Designing a minibinder against a Clostridium PglD N-terminal domain-containing protein

The starting design is a 65-residue helical minibinder, set against a PglD N-terminal domain-containing protein from Clostridium. All structures and effects on binding described here come from computation, and none from laboratory measurement.

Target sequence, possibly a single domain: MKKIAIIGDSKTFHSYLLKIFKLTGVEAEFFTKYAVKNEKQYDYVIFESTSNIKDILINGSYCLINMDLINFKNNNNINIYGNLITYGLGGKNTVTVSSMEDNNSFVYCLQRDVNHNALGIIEPEEIPVNMTFGNDQELYAAMVGITISLIEGKDISFLSKGKKLTVLS

Starting binder: MNEEEIEKFVEEYVKHGQPLLSVEQNVYFKLLLSSDYSDEKEEKQLKIVRKAYKKYKKELEEEKQ

Predicted starting complex, target first:
């Protein structure tokens, strides 16, 4: 059972993330309120959206940050221990998506190395995904959900169902 | 972050048991936030990180006698 803290209020994000975990077999306990003074160690801390990050110790094995929605301009004193993974639609993120065709498919893109606790390094790759999405919140959830599933060593090849998409990354 | 700021940052992270990739990721993250990003600056900063990490990792191990 993985301990996952989610900082953000999007029910759409959470619901789609749970859908992905049900498909990939990630078992998780979710915490939607992050306690600044809580020394409890999370396996994953996900900064999906907030304007209230201040002078906090982030203590997790992995920290995932939505670079599109998180405003850091007012807080330069964040300590992030563990592995840091940025996600969003920008080309400099650790994780992004591309080739979003007709809301029925996309390509998950790992663009930079990620540590794997048991296997060393997860190297950049592009994974076609045949899943419907209705908005950016579901794409963000896909970025996070697939990333965590890969770190957890889950086989996600079934998500492609044999379709191939051109990857432009 | 200038070179001195990076070295201080690396020393703090080494003392907290952080692996090299975690330190590199954090320095890269700060560069992305600064609006002063370039491929050349990223490469320069990562070289500073790697050099400082080796230095402080060695110093920490010598202090654990």
């Amino acid at each position: 059972m993985k301990k996952i803290a989610i900082i953000g209020d999007s029910k759409t994000f959470h619901s789609y993330l749970l859908k992905i975990f049900k498909l990939t077999g990630v078992e998780a306990e979710f915490f939607t309120k992050y306690a600044v003074k809580n020394e409890k160690q999370y396996d994953y801390v996900i900064f999906e959206s907030t304007s209230n990050i201040k002078d906090i110790l982030i203590n997790g094995s992995y920290c995932l940050i939505n670079m599109d929605l998180i405003n850091f301009k007012n807080n330069n004193n964040i300590n992030i221990y563990g592995n840091l993974i940025t996600y969003g639609l920008g080309g400099k993120n650790t994780v992004t998506v591309s080739s979003m065709e007709d809301n029925n498919s996309f390509v998950y893109c790992l663009q930079r190395d990620v540590n794997h606790n048991a296997l060393g390094i997860i190297e950049p790759e592009e994974i076609p995904v045949n899943m419907t999405f209705g908005n950016d919140q579901e794409l963000y959830a896909a970025m996070v959900g697939i990333t965590i599933s890969l770190i957890e060593g889950k086989d996600i090849s079934f998500l492609s169902k044999g379709k191939k998409l051109t990857v432009l990354s | 972050m200038n070179e001195e700021e990076i070295e201080k940052f690396v020393e703090e992270y080494v003392k907290h048991g952080q692996p090299l990739l975690s330190v590199e990721q954090n320095v890269y993250f700060k560069l992305l936030l600064s609006s002063d990003y370039s491929d050349e600056k990223e490469e320069k900063q990562l070289k500073i990180v790697r050099k400082a990490y080796k230095k402080y990792k060695k110093e920490l191990e010598e202090e654990k006698q």

The binder's second helix supplies most of the interface. Its F29 lies against the target's I65, M67, F72, L84 and T86, while S22, Q25 and N26 hydrogen-bond to the target backbone at G82, L84 and I80, respectively. On one flank, binder Y13, H16 and Q18 gather around target Y81. On the other, binder Y28, L32, Y37, D39 and E42 meet target K92 or R112. Each candidate applies one or more swaps to the incumbent, the best design so far, and is compared with it.

1. The first swap, L33I, changes a second-helix leucine that rests on target F72. Predicted affinity rises, and the candidate becomes the incumbent. Isoleucine touches the same ring, so the gain probably comes from shape: it is as hydrophobic as leucine but branches closer to the backbone, at the β-carbon.

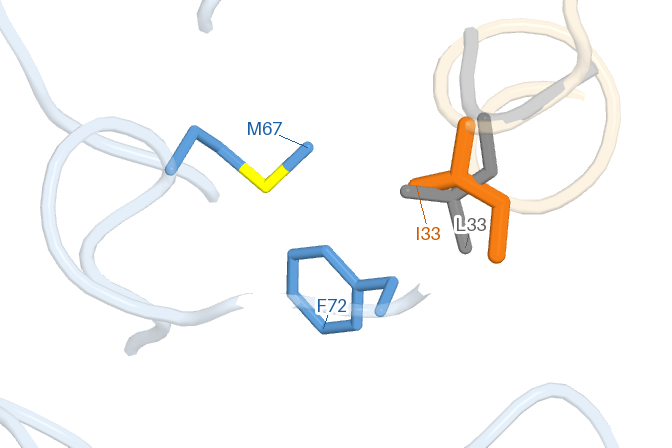
L33I beside target M67 and F72, with the old side chain in gray, the new one in orange and target residues in blue. Each close-up shows one of several predicted models, with close polar atoms joined by dashes; the description keeps to bonds found in a majority of the models.

2. F29Y adds a hydroxyl to the binder ring seated among target I65, M67, F72, L84 and T86. The swap is predicted to impair binding and is dropped. Tyrosine keeps most of these neighbours, exchanging T86 for I78. Its hydroxyl finds no hydrogen-bond partner on the target, a likely cost in such nonpolar surroundings.

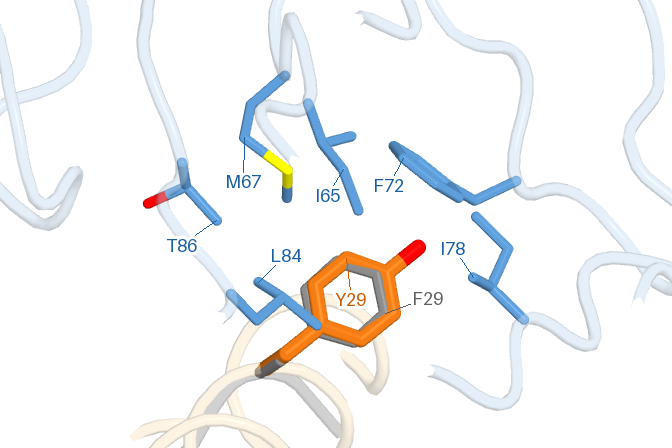
F29Y among target I65, M67, F72, I78, L84 and T86.

3. In the loop after the second helix, Y37L replaces a tyrosine lying against target K92. This candidate scores below the incumbent. Leucine still reaches K92, so the contacts alone do not explain the decline, though an aromatic face may suit the long, positively charged lysine better.

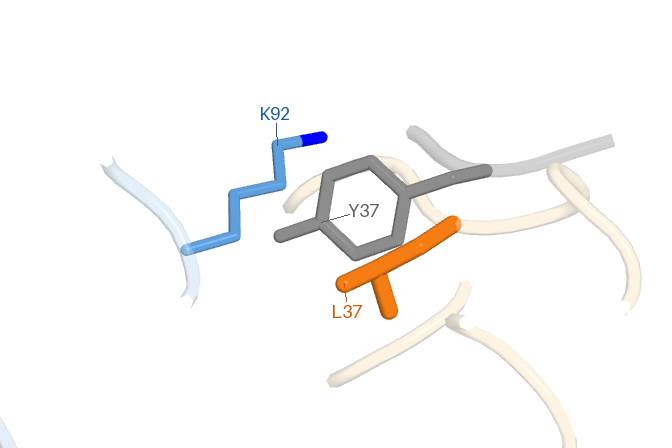
Y37L next to target K92.

4. E12D and Y13F alter the first helix together. E12 has no stable contact with the target, whereas Y13 touches I80 and Y81 and hydrogen-bonds to the I80 backbone. Predicted binding is stronger, and both swaps are carried forward. The shorter D12 lies against target Y81 and hydrogen-bonds to it, while F13 gives up the backbone bond but adds contact with N79. Binder Q18 also gains a bond to target N59, although the salt bridge from binder D39 to K92 disappears. A closer fit around Y81 is a plausible cause, but neither swap can be credited alone.

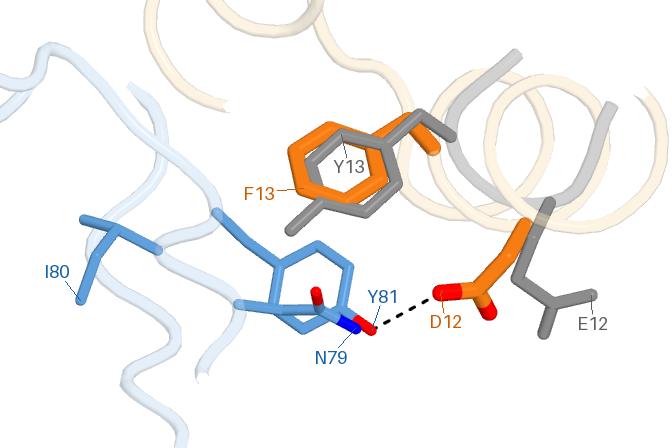
E12D and Y13F near target N79, I80 and Y81.

5. Q25I and Y28L put aliphatic side chains at two second-helix positions. Q25 touches target L84 and bonds to its backbone; Y28 touches K92 and R112 and bonds to the K92 backbone. The pair is expected to reduce affinity and is set aside. I25 still meets L84 and L28 still meets R112, but neither side chain can form a hydrogen bond. Either lost bond could be responsible.

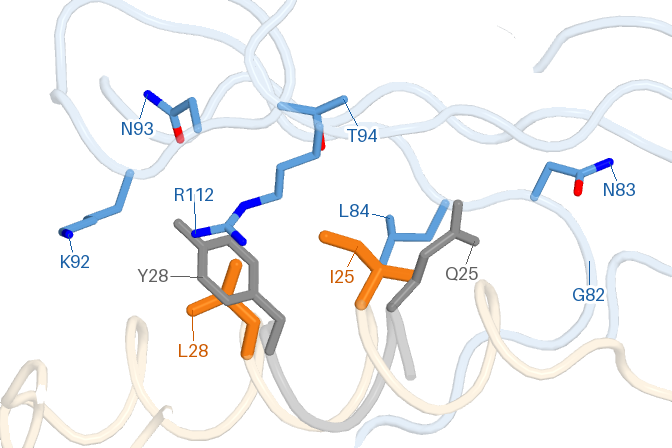
Q25I and Y28L with target L84, K92 and R112.

6. F29L and K30L change adjacent binder residues. F29 now contacts target I65, M67, F72, I78, L84 and T86, and K30 hydrogen-bonds to N79 and the I78 backbone. The candidate scores far below the incumbent, and the model cannot place it on the target with confidence. Less bulk at 29 and the loss of a hydrogen-bond donor at 30 are both possible causes.

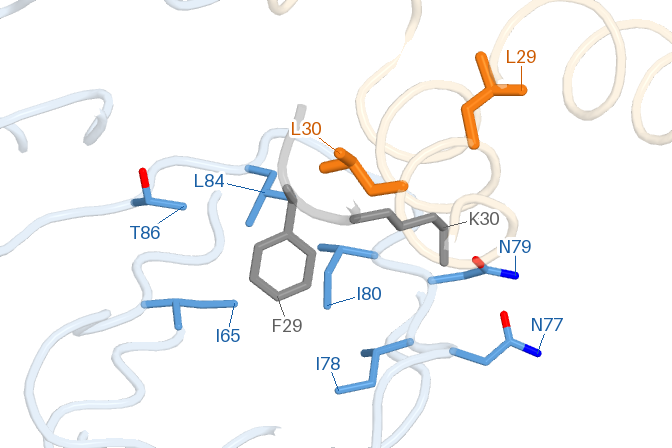
F29L and K30L, laid onto the earlier design's pose, near target I65, I78, N79 and L84.

7. N26S shortens a second-helix residue that rests on target I80 and bonds to its backbone. Predicted affinity falls sharply. Serine only grazes I80 and L84, and the bond is gone. Although still polar, it is apparently too short to bridge the gap that the asparagine amide spans.

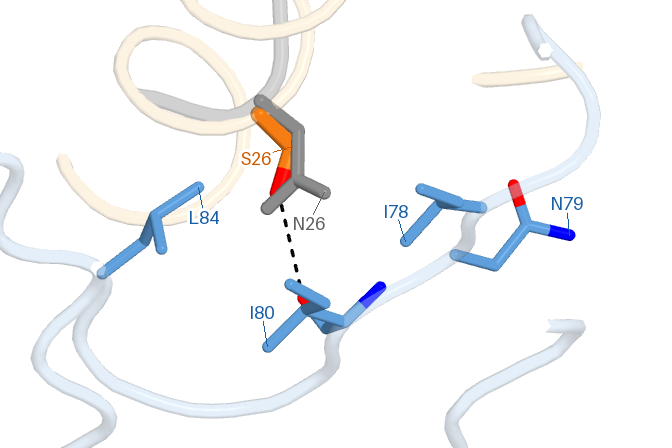
N26S beside target I80 and L84.

8. I33L restores the original leucine where the incumbent's isoleucine touches target F72 and N76. Predicted binding is much weaker, so isoleucine stays. Leucine keeps F72 but loses N76, and the distant bond from binder Q18 to target N59 also lapses. The direction agrees with the first candidate, suggesting that branching here affects how the whole binder sits.

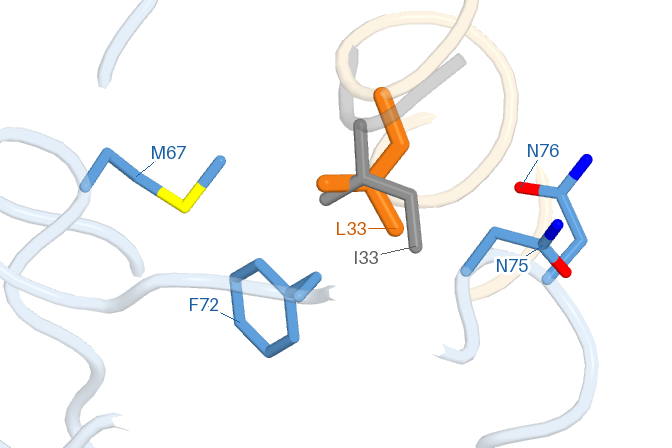
I33L facing target F72 and N76.

9. H16Y enlarges a first-helix ring lying on target Y81, while F29L again shrinks the side chain in the hydrophobic patch around I65, M67 and L84. Together they are predicted to impair binding severely, and no reliable bound arrangement emerges. F29L is common to this candidate and the sixth, which makes it the likelier cause, although it has not been tested alone.

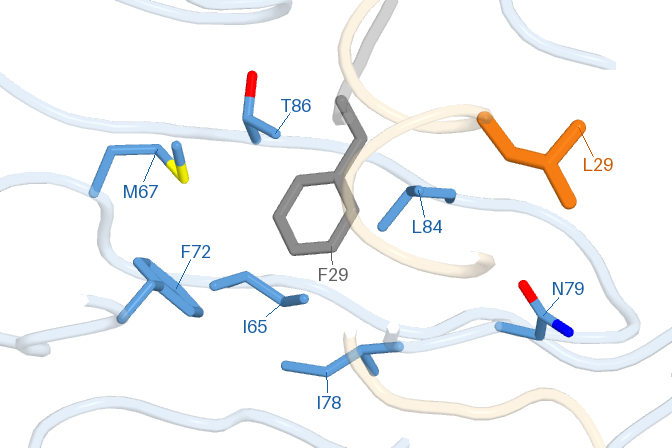
F29L, laid onto the earlier design's pose, among target I65, M67, F72 and L84.

10. F13I removes the first-helix ring that spans target N79, I80 and Y81. Predicted affinity falls, and F13 is retained. Of these neighbours isoleucine reaches only Y81, and binder D12 no longer lies against that residue. Hydrophobicity alone seems insufficient, since this stretch of loop is better covered by a broad, flat ring.

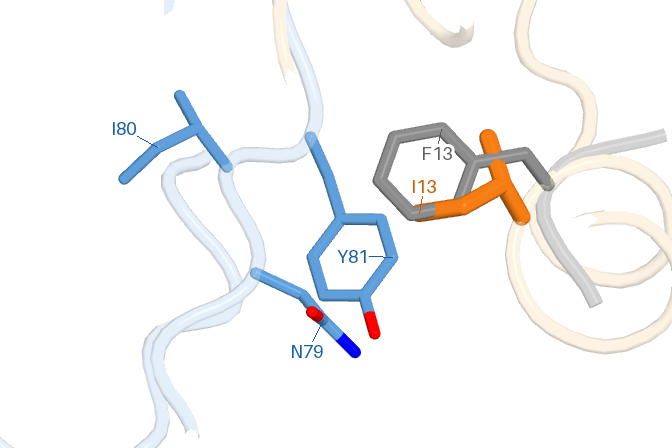
F13I against target N79, I80 and Y81.

11. K30R keeps the positive charge of the binder lysine that bonds to target N79 and the I78 backbone. The swap is expected to reduce affinity and is not kept. Arginine preserves both bonds and adds another to N77, but binder Q18 loses its bond to N59. The bulkier group may shift the binder; in any case, an added hydrogen bond does not guarantee a better prediction.

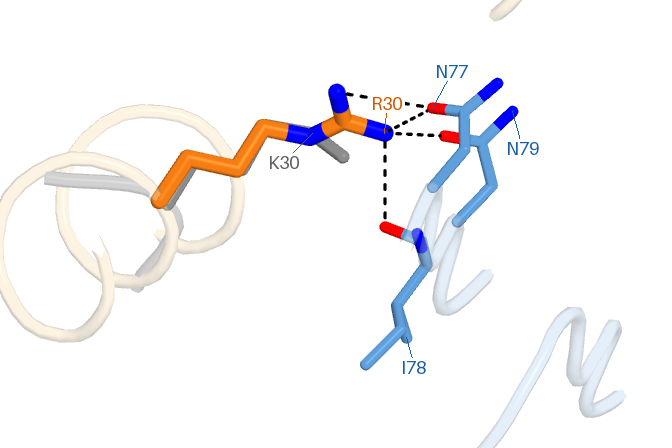
K30R alongside target N77, I78 and N79.

12. L21Q introduces an amide early in the second helix, where leucine touches target D113, V114 and N115. It is expected to enhance affinity, and the candidate takes over as incumbent. Q21 touches only N115, while binder Y28 trades its packing on K92 for contact with T86 and new bonds to T86 and the T94 backbone. Glutamine may suit this largely polar edge better, or it may let the helix settle differently.

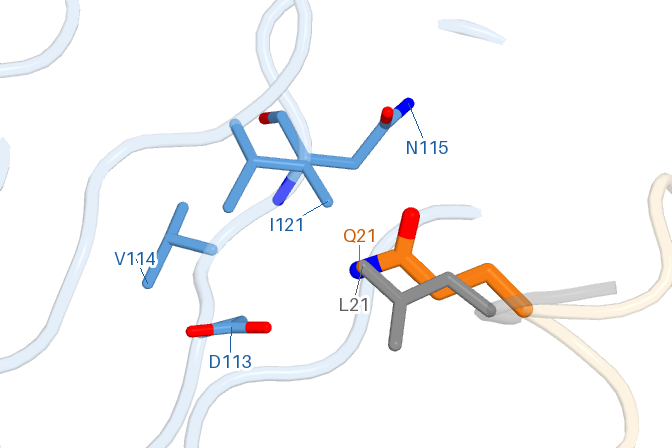
L21Q near target D113, V114 and N115.

13. F29H is combined with K30L. In the incumbent, F29 sits among target I65, M67, F72, I78, I80 and L84, and K30 bonds to I78 and N79. Predicted affinity drops steeply, leaving no trustworthy model of the complex. A smaller, polar ring probably matches the hydrophobic patch poorly, but leucine also removes the lysine's bonding capacity, so the effects cannot be separated.

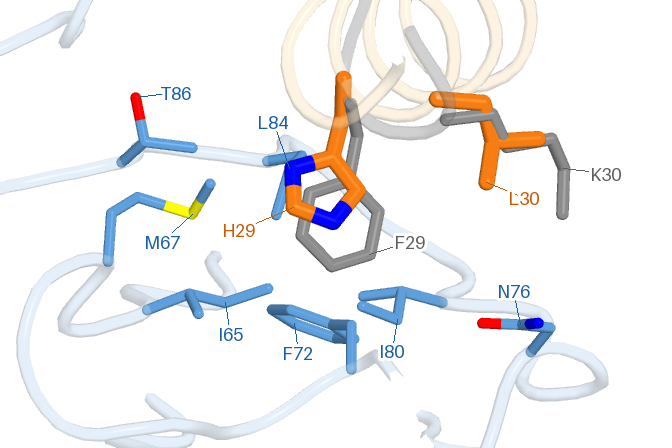
F29H and K30L with target I65, M67, F72, I80 and L84.

14. N26S returns, now in the incumbent carrying Q21, whose N26 still touches target I80 and bonds to its backbone. Predicted binding is weaker, though less drastically than before. Serine again makes scant contact with I80, and the bond from binder K30 to N79 and the packing of Q25 on L84 also vanish. Asparagine seems to help hold its neighbours in place.

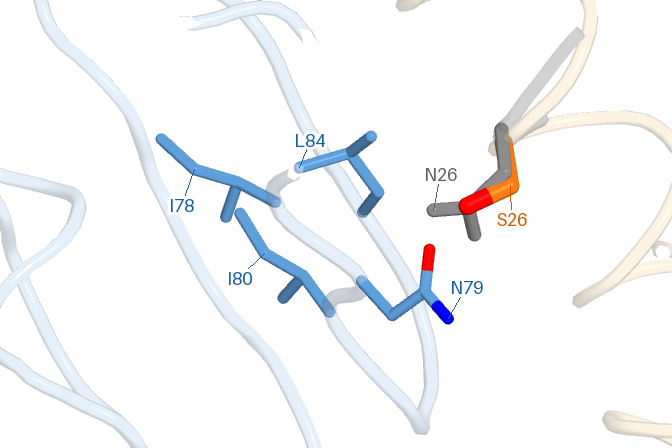
N26S near target N79, I80 and L84.

15. Y28L is now made alone, replacing a tyrosine that touches target T86 and R112 and bonds to T86 and the K92 and T94 backbone. Predicted affinity is essentially unchanged, and the incumbent stands. Leucine keeps only the R112 contact, so the tyrosine's bonds appear to add little net benefit. This points toward Q25I as the cause of the fifth candidate's decline, although that design lacked Q21.

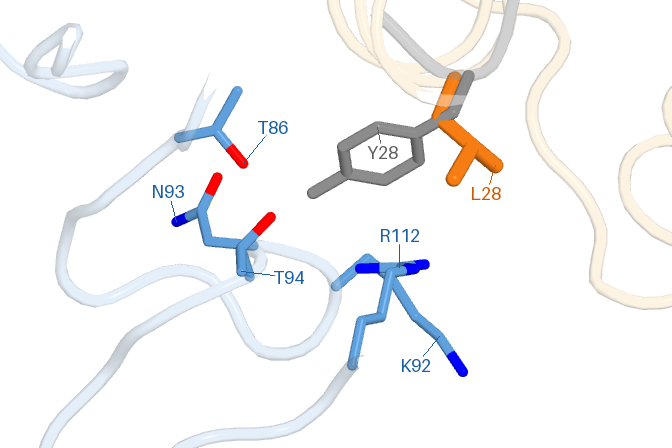
Y28L among target T86, K92, T94 and R112.

16. In the third helix, E42Q neutralizes the glutamate that forms a salt bridge with target R112. The candidate scores far below the incumbent. Glutamine hardly meets R112, and the bonds from binder Y28 to T86 and Q18 to N59 are lost. Since the two side chains are similar in size, the negative charge is probably what matters.

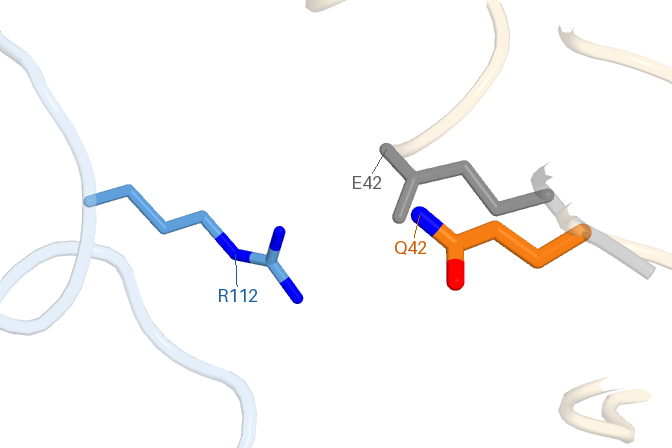
E42Q opposite target R112.

17. I33V trims a carbon from the binder isoleucine resting on target F72. Predicted binding is about the same, and isoleucine remains. Valine touches F72 and N76. It shares the β-branch that leucine lacks, which suggests that branching matters more here than length.

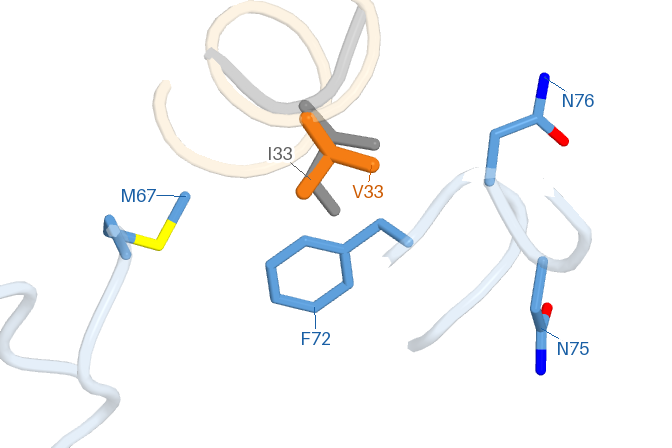
I33V beside target F72 and N76.

The best design overall is the twelfth candidate, carrying E12D, Y13F, L21Q and L33I. It scores far above the starting design, and its interface is modelled with confidence.

Final binder: MNEEEIEKFVEDFVKHGQPLQSVEQNVYFKLLISSDYSDEKEEKQLKIVRKAYKKYKKELEEEKQ

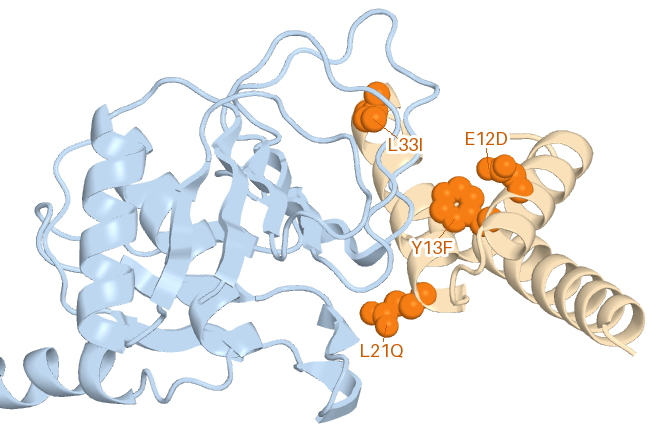
The final complex, with the target in pale blue, the binder in pale orange and the side chains that differ from the start as orange spheres.

Against this target, the predictions favor phenylalanine at binder position 29, in the hydrophobic patch formed by target I65, M67, F72, I78, I80 and L84, with a β-branched isoleucine or valine at 33 against F72. Along the neighbouring target backbone they favor asparagine at 26 for I80, lysine at 30 for I78 and, less certainly, glutamine at 25 for L84. On the Y81 flank, the preferred combination is aspartate at 12 with phenylalanine at 13. On the opposite flank, it is a negative charge at 42 for R112 and tyrosine at 37 for K92. Glutamine is favored over leucine at 21, beside N115, while position 28 accepts tyrosine or leucine.

The predictions argue against neutralizing 42, shortening 26, returning leucine to 33, lengthening 30 to arginine, and replacing the rings at 13 or 37 with aliphatic chains. They also disfavor tyrosine at 29 and, on the evidence of paired swaps only, leucine or histidine there.